# Design review: a minibinder for an MD-2-related lipid-recognition protein

The target is an MD-2-related lipid-recognition domain-containing protein from lice (Phthiraptera), possibly a single domain of it: MDLTQFVVFSLLSLAVFAGADECFRGAGLKENNRVSLSNCDKPPCLLKKKTTTTVELKFTPKQDVHKLTNAVYAEILGVPFPFIGVDGANVCEKIFDASTGAKASCPLQAGKDYIYKDQFKILEVYPKIKVLVHWALRNENNNDVLCFEVPAKIVS

The starting design is a helical minibinder of 67 residues: QSIKEEFKEFLEEKIEYYEKQDPLMAEFLRAFLKVVEKIPEKNEEILRKLFNFFKDYLYEYEKKKNQ

This is the structural model for those sequences.
């Protein structure tokens, strides 16, 4: 194996590892502020029924993004339960340029900073339980561009 | 009859019950049924825990409606 093949192989390996580090987990919602949820300074977030929770997520895609779909669910016993009316939506129209604040649209450019803004209603039919909320944005290949997980409690 | 089939039949019965009187609950249960369908039948402990959870939840939900 010559030096040129070793360098190419190493670069491919770095690309794989970079893709694996995109899901943010746990506390620290206020600190770096890549994730903002309404009425939640520290987990567990209280999700009051019949109210709307707003979400702002800052991200920088590593590849160009032609389609962006959210995956929004609560994990109970490791099993995902989708948030009705939110999960599986095309969210290209909910993206903003982070530096200018102007509305953006797909395709999104690799290396450019964006903000995703959305909201979801906490439905009356949801059980009052502790959950792990999972929020991901997925590209046209169903790969995560962005995700976070946060402990929450659905309350009345 | 397996626990998975028993659970799915329970959900299908409740979806039919709520379809006209509480469409939002029917939609919630329909979303949940799709999740249960993806759980392997051999994962009996998880299926049993979820089944019991939903039986208790729906009992309490109906109890509140009768107040």
């Amino acid at each position: 194996m010559d030096l040129t093949q070793f360098v190419v192989f190493s670069l491919l390996s770095l690309a794989v590892f970079a893709g694996a580090d995109e899901c943010f987990r746990g506390a620290g919602l206020k600190e770096n502020n890549r994730v903002s949820l309404s009425n939640c300074d520290k987990p567990p977030c209280l999700l009051k029924k019949k109210t709307t929770t707003t979400v702002e997520l800052k991200f920088t895609p590593k590849q160009d993004v032609h389609k962006l779909t959210n995956a929004v669910y609560a994990e109970i016993l490791g099993v995902p339960f989708p948030f009705i009316g939110v999960d599986g939506a095309n969210v290209c129209e909910k993206i903003f340029d982070a530096s200018t604040g102007a509305k953006a649209s797909c395709p999104l450019q690799a290396g450019k900073d964006y903000i995703y803004k959305d909201q979801f209603k906490i439905l009356e039919v949801y059980p009052k339980i502790k959950v792990l909320v999972h929020w991901a944005l997925r590209n046209e290949n169903n790969n995560d561009v962005l995700c976070f997980e946060v402990p929450a409690k659905i309350v009345s | 009859q397996s626990i998975k089939e028993e659970f799915k039949e329970f959900l299908e019965e409740k979806i039919e019950y709520y379809e006209k009187q509480d469409p939002l609950m029917a939609e919630f249960l329909r979303a949940f049924l799709k999740v249960v369908e993806k759980i392997p039948e051999k994962n009996e402990e998880i299926l049993r825990k979820l089944f019991n959870f939903f039986k208790d939840y729906l009992y309490e939900y109906e109890k509140k409606k009768n107040q």

The site on the target is largely hydrophobic. One side is a stretch of strand and loop that includes L77, V79, P80, F81 and I84, and the other is the loop from L123 to I129. The binder meets both with its second and third helices.

All structures and effects on binding here are computed by a model rather than measured. Each step makes one or two substitutions in the current lead, the best design so far, and is compared with it.

## The F81 contact and the turn into helix 3

Step 1, F32→V, makes the binder bind the target better in the prediction. The helix 2 phenylalanine lies against the target's F81, and valine keeps that contact, while the binder's F54 now reaches F81 from helix 3. The smaller side chain probably leaves room for the target's ring to settle between the helices. V32 is carried forward in the current lead.

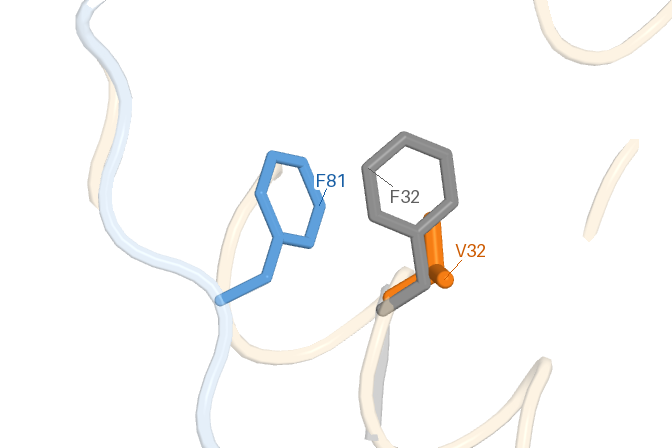
F32→V by target F81, with the old binder laid onto the new pose and, as in all close-ups, the old side chain gray, the new one orange and target residues blue. In every panel, a dashed line is a polar contact in that particular model; the discussion ignores those that don't recur across predictions.

With step 2, K42→F and I46→V, the current lead is predicted to be matched as a binder. Loop position 42 has no lasting contact with either side chain. At the start of helix 3, I46 grazes the target's L77 and V79, and valine grazes only V79. The binder's K49 picks up L77, but these peripheral changes bring no net benefit, and neither substitution is kept.

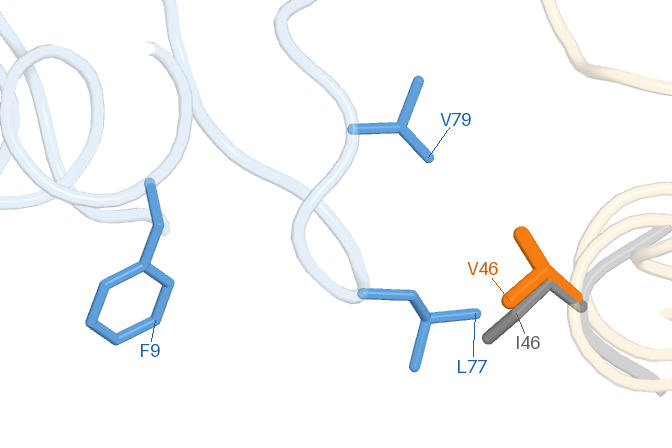
I46→V with target F9, L77 and V79.

Step 3 looks at K42→E alone, which does not move predicted binding. Neither lysine nor glutamate holds on to the target, so the reversed charge apparently has no partner to attract or repel. K42 stays.

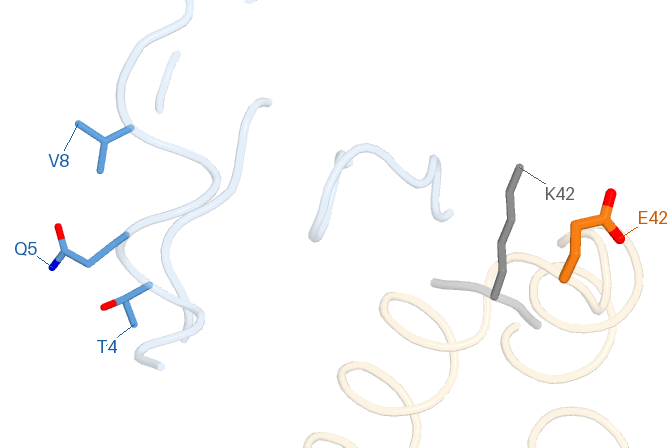
K42→E with target T4, Q5 and V8.

## Hydrophobic contacts along helices 2 and 3

In step 4, L24→A with L50→R is a strongly affinity-reducing change in the model. L24 on helix 2 rests on the target's V125, whereas alanine only brushes V125 and I84. L50 on helix 3 covers the target's L77, V79 and F81. Arginine retains L77 and V79, contacts I76 and hydrogen-bonds to its backbone, but leaves F81.

The binder's V32 and F54 also lose F81, which F28 touches instead. A charge in this hydrophobic patch is a plausible cause, though the shortened residue 24 may contribute. Both leucines stay.

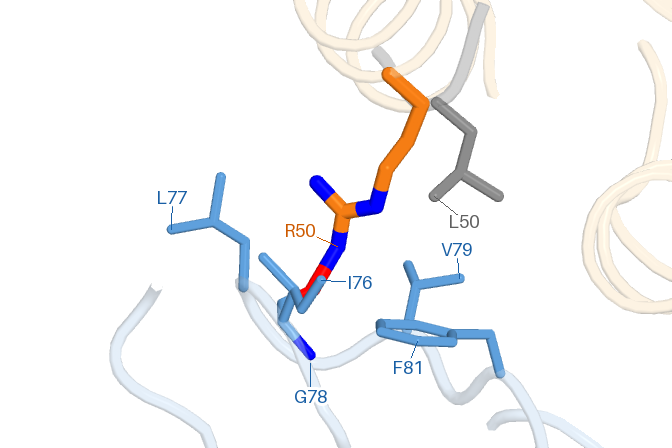
L50→R with target I76, L77, G78, V79 and F81.

In a word, the prediction for step 5, L50→I, is neutral. Isoleucine covers the same target residues as leucine: L77, V79 and F81. The patch seems indifferent to where an aliphatic side chain branches, and the current lead stands.

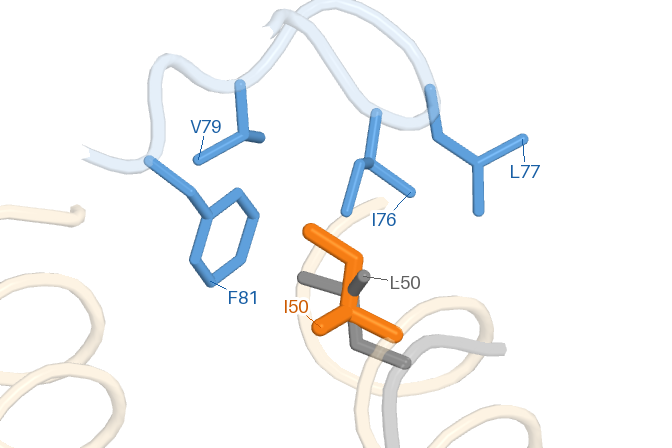
L50→I with target I76, L77, V79 and F81.

The computed verdict on step 6, L24→M with E44→V, is unchanged binding. Methionine takes over leucine's contact with the target's V125, as suits a hydrophobic residue of similar size. Position 44 on helix 3 has no persistent contact before or after. Neither substitution is retained.

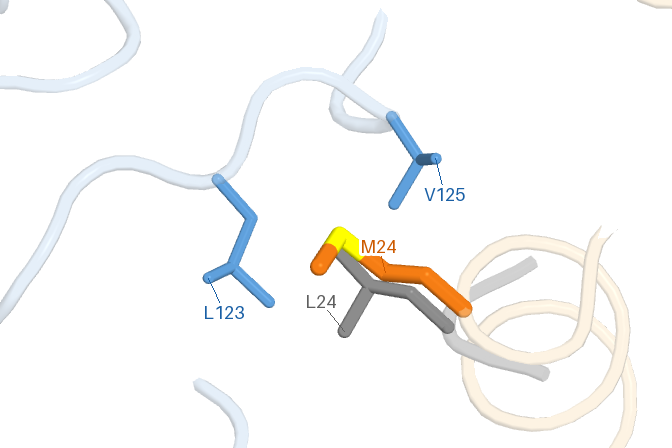
L24→M with target L123 and V125.

Step 7, F53→Y, is expected to make the design bind worse. Both rings sit on helix 3 against the target's P127 and I129, so the contacts alone do not explain the loss. The added hydroxyl may be too bulky or too polar for these nonpolar neighbours. The substitution is dropped.

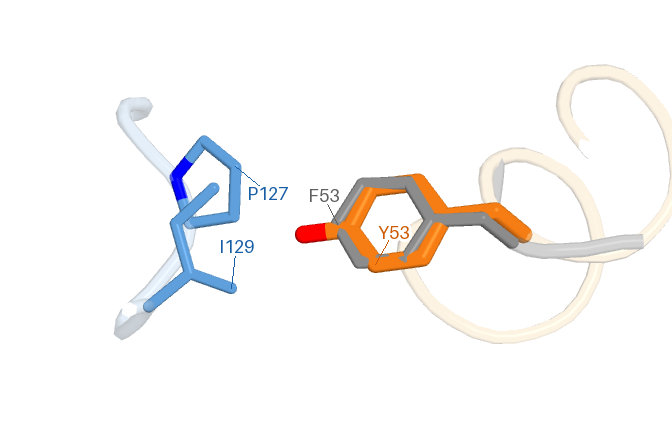
F53→Y with target P127 and I129.

## The rim around L77 and V79

If step 8, E45→N with I46→Y, goes ahead, the current lead is predicted to be by far the better binder. Position 45 on helix 3 stays clear of the target. Where I46 skims the target's L77 and V79, tyrosine skims only L77, and the binder's L50 loses V79. These small shifts hardly account for so large a drop. The ring may fit poorly here, but the pair is not separated, and both are discarded.

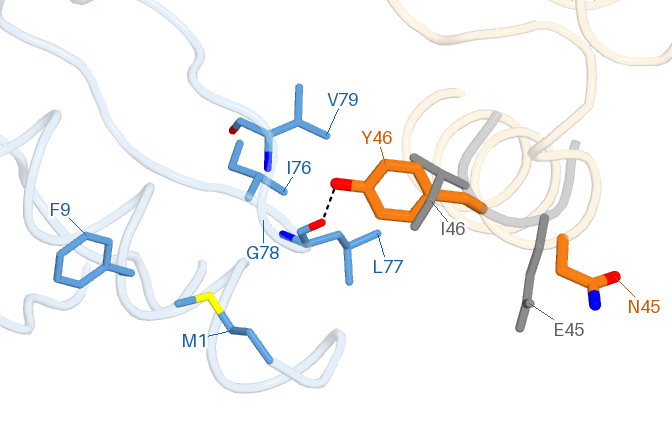
I46→Y and E45→N with target M1, F9, I76, L77, G78 and V79.

Step 9 turns to N43→Q, which leaves predicted binding where it is. Neither amide makes a stable contact from this loop position. The binder's K49 gains the target's L77, and L50 again loses V79, which suggests that this loss alone does not explain step 8. N43 stays.

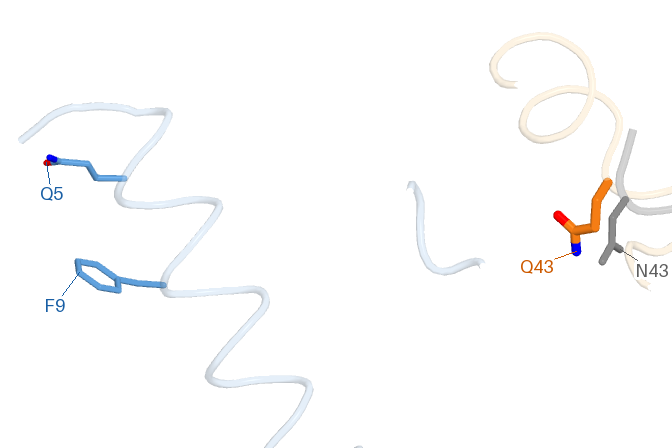
N43→Q with target Q5 and F9.

In step 10, K49→R with L50→V is an affinity-neutral change in the model. On helix 3, arginine lies against the target's L77, which lysine only just reaches. Valine keeps L77 but gives up leucine's contacts with V79 and F81, while the binder's F53 gains I76. The added packing may offset the smaller residue 50, which remains aliphatic. The current lead is unchanged.

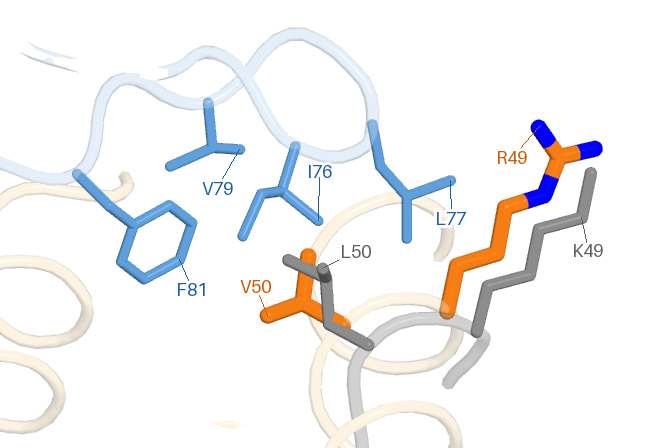
L50→V and K49→R with target I76, L77, V79 and F81.

Step 11, V35→R with K49→Y, can be summed up as much worse for predicted binding. In the current lead, V35 on helix 2 touches the target's F81, and the binder's K49 brushes L77. The variant cannot be placed reliably on the target, so its contacts are unknown. A long, charged side chain beside F81 could be disruptive, but the tyrosine cannot be ruled out. Neither is kept.

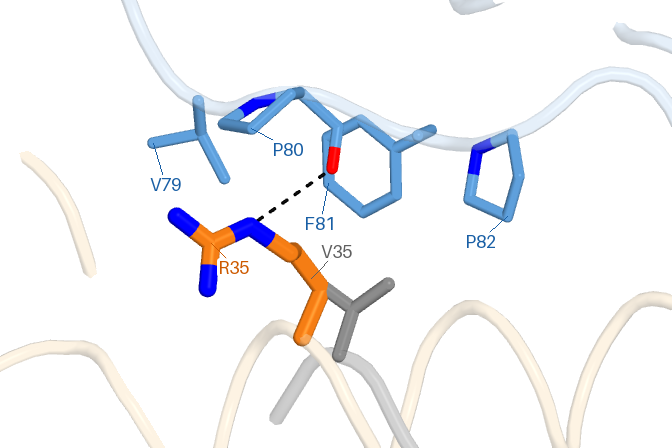
V35→R with target V79, P80, F81 and P82.

For step 12, E45→L, the modelled verdict is no change in binding. Neither side chain engages the target steadily from this part of helix 3, so the added hydrophobic surface presumably has nothing to bury against. E45 stays.

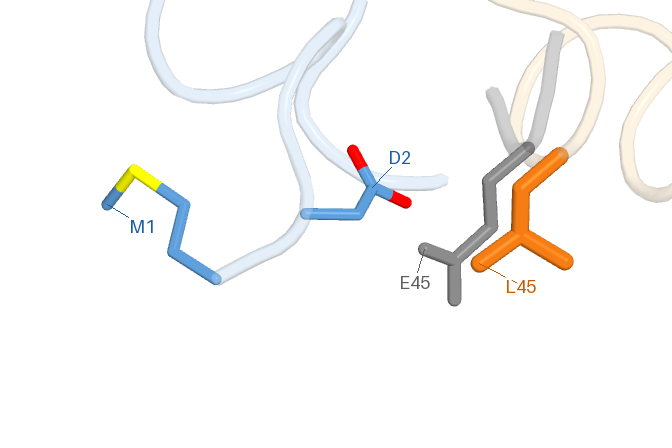
E45→L with target M1 and D2.

## Helix 3 from K128 back to F81

Step 13, Y57→H with K64→E, makes the design a better binder by prediction. Histidine preserves tyrosine's hydrogen bond to the target's V125 backbone and its packing against P127. Further along helix 3, K64 sits near the like charge of the target's K128, and glutamate forms a salt bridge with it. The binder's L24 also gains the target's L123.

Turning repulsion into attraction is a natural explanation, although neither substitution is tested alone. Both join V32 in the current lead.

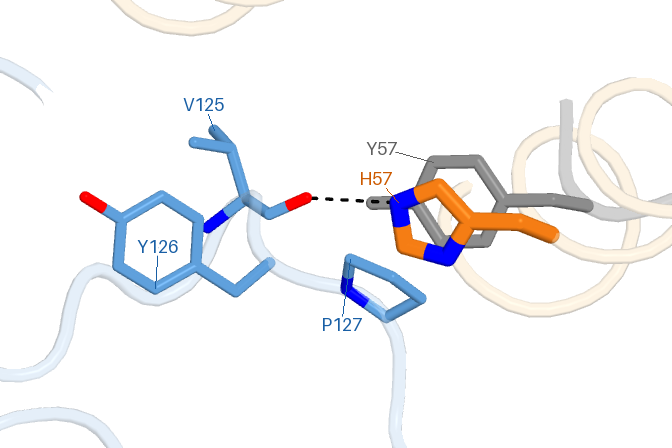
Y57→H with target V125, Y126 and P127.

Against step 14, F54→I, the current lead is expected to remain the better binder. F54 packs against the target's F81, whereas isoleucine holds no lasting contact with the target. The position seems to need the reach and nonpolar face of the phenyl ring, and F54 stays.

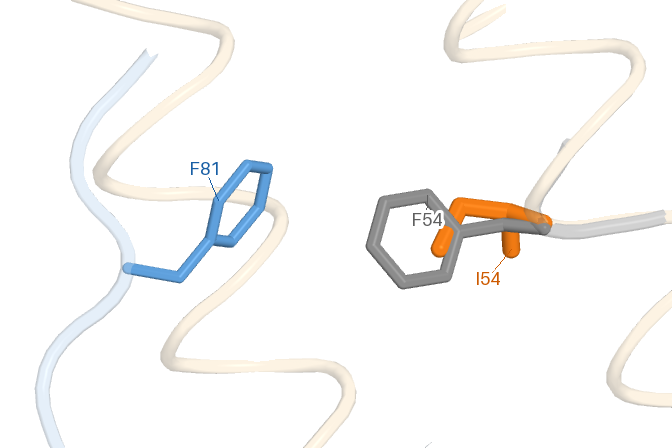
F54→I with target F81.

Step 15 examines L50→H with F54→H, which severely impairs predicted binding. H50 keeps leucine's contacts with the target's I76, L77, V79 and F81, and adds hydrogen bonds to the backbone of I76 and L77. H54 only grazes F81, which phenylalanine packs against, and the binder's F53 gains L77.

As in step 4, new backbone hydrogen bonds accompany a large loss. They may not repay the cost of burying polar groups, though the weaker contact at 54 could matter as well. The pair is dropped.

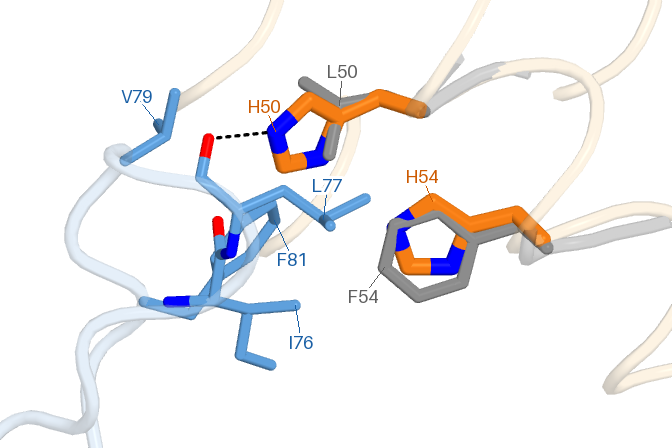
L50→H and F54→H with target I76, L77, V79 and F81.

## Around I84 and P127

In step 16, E27→H is computed to be affinity-neutral. Both side chains lean on the target's I84 from helix 2. That contact apparently does not depend on the negative charge, and E27 stays.

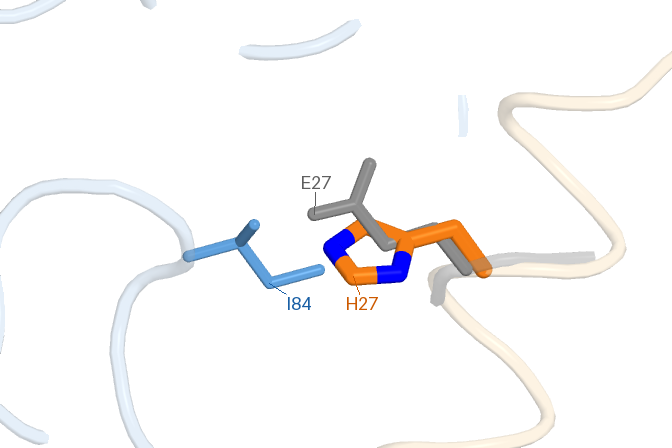
E27→H with target I84.

The word for step 17, F28→Y with N52→E, is neutral, as far as predicted binding goes. Tyrosine on helix 2 reproduces phenylalanine's contacts with the target's I84, V125, Y126 and P127, so the hydroxyl seems to be accommodated. Position 52 on helix 3 has no steady contact in either form. The pair is not adopted.

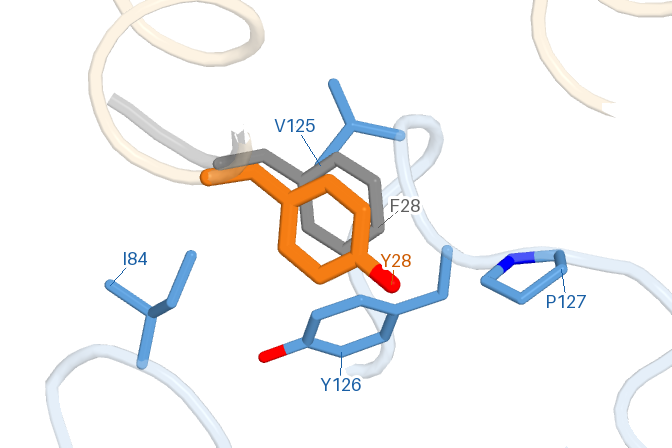
F28→Y with target I84, V125, Y126 and P127.

The predicted verdict on step 18, F28→Y with F53→I, is improved binding. Y28 again preserves the contacts of F28. In the current lead, F53 touches the target's I76, P127 and I129, while isoleucine keeps only I129. The binder's F54 now reaches P127, and H57 gains Y126.

A smaller residue 53 may let its neighbours close in on the target loop, which would fit the loss with the larger tyrosine in step 7. F53→I is never tested without F28→Y, however, so the gain belongs to the pair. Both are carried forward.

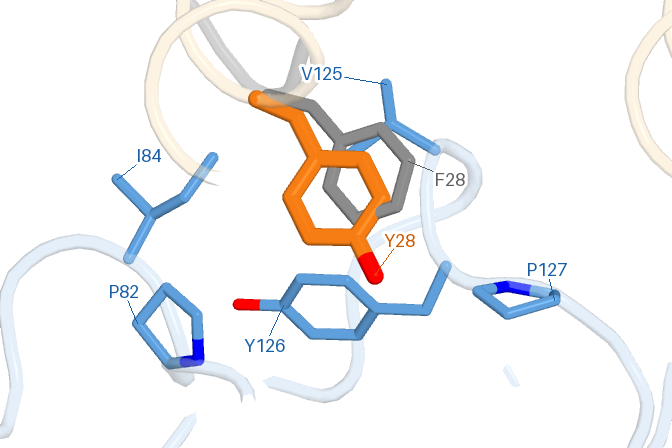
F28→Y with target P82, I84, V125, Y126 and P127.

## The resulting design

The best design overall carries F28→Y, F32→V, F53→I, Y57→H and K64→E. Its interface is modelled with confidence, and it is predicted to bind far better than the starting design.

Its sequence is: QSIKEEFKEFLEEKIEYYEKQDPLMAEYLRAVLKVVEKIPEKNEEILRKLFNIFKDHLYEYEKEKNQ

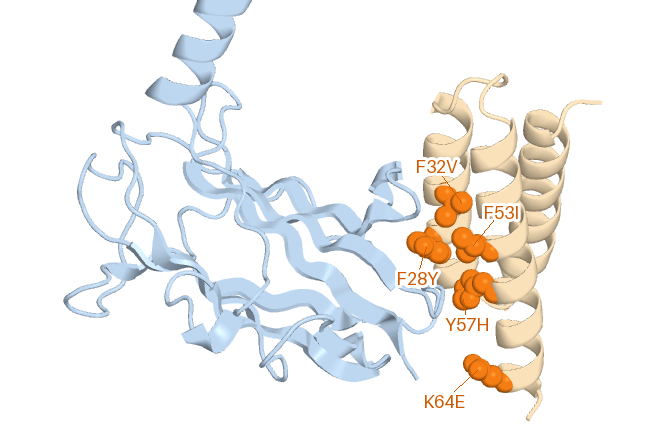
The whole final complex, with the target pale blue, the binder pale orange and the side chains that differ from the start as orange spheres.

## What this target wants

Around the target's F81, the predictions favor nonpolar side chains of complementary size: valine over phenylalanine at binder position 32, with V35 and F54 alongside. Position 50 suits an aliphatic residue against the target's L77 and F81, with leucine and isoleucine equally acceptable.

Along the target's V125–I129 loop, they favor a sizeable hydrophobic residue at binder position 24 and an aromatic ring at 28, with the best result pairing Y28 and I53. The best design also keeps a hydrogen-bond donor at 57 for the V125 backbone and offers glutamate at 64 to the target's K128.

The predictions disfavor tyrosine at 53 and isoleucine at 54. The largest losses all come from pairs, so the blame is less certain: they involve arginine or histidine at 50, arginine at 35 or tyrosine at 46, each with a second substitution. Binder positions 42 to 45 and 52 make no steady contact, and nothing tried there brings a predicted gain.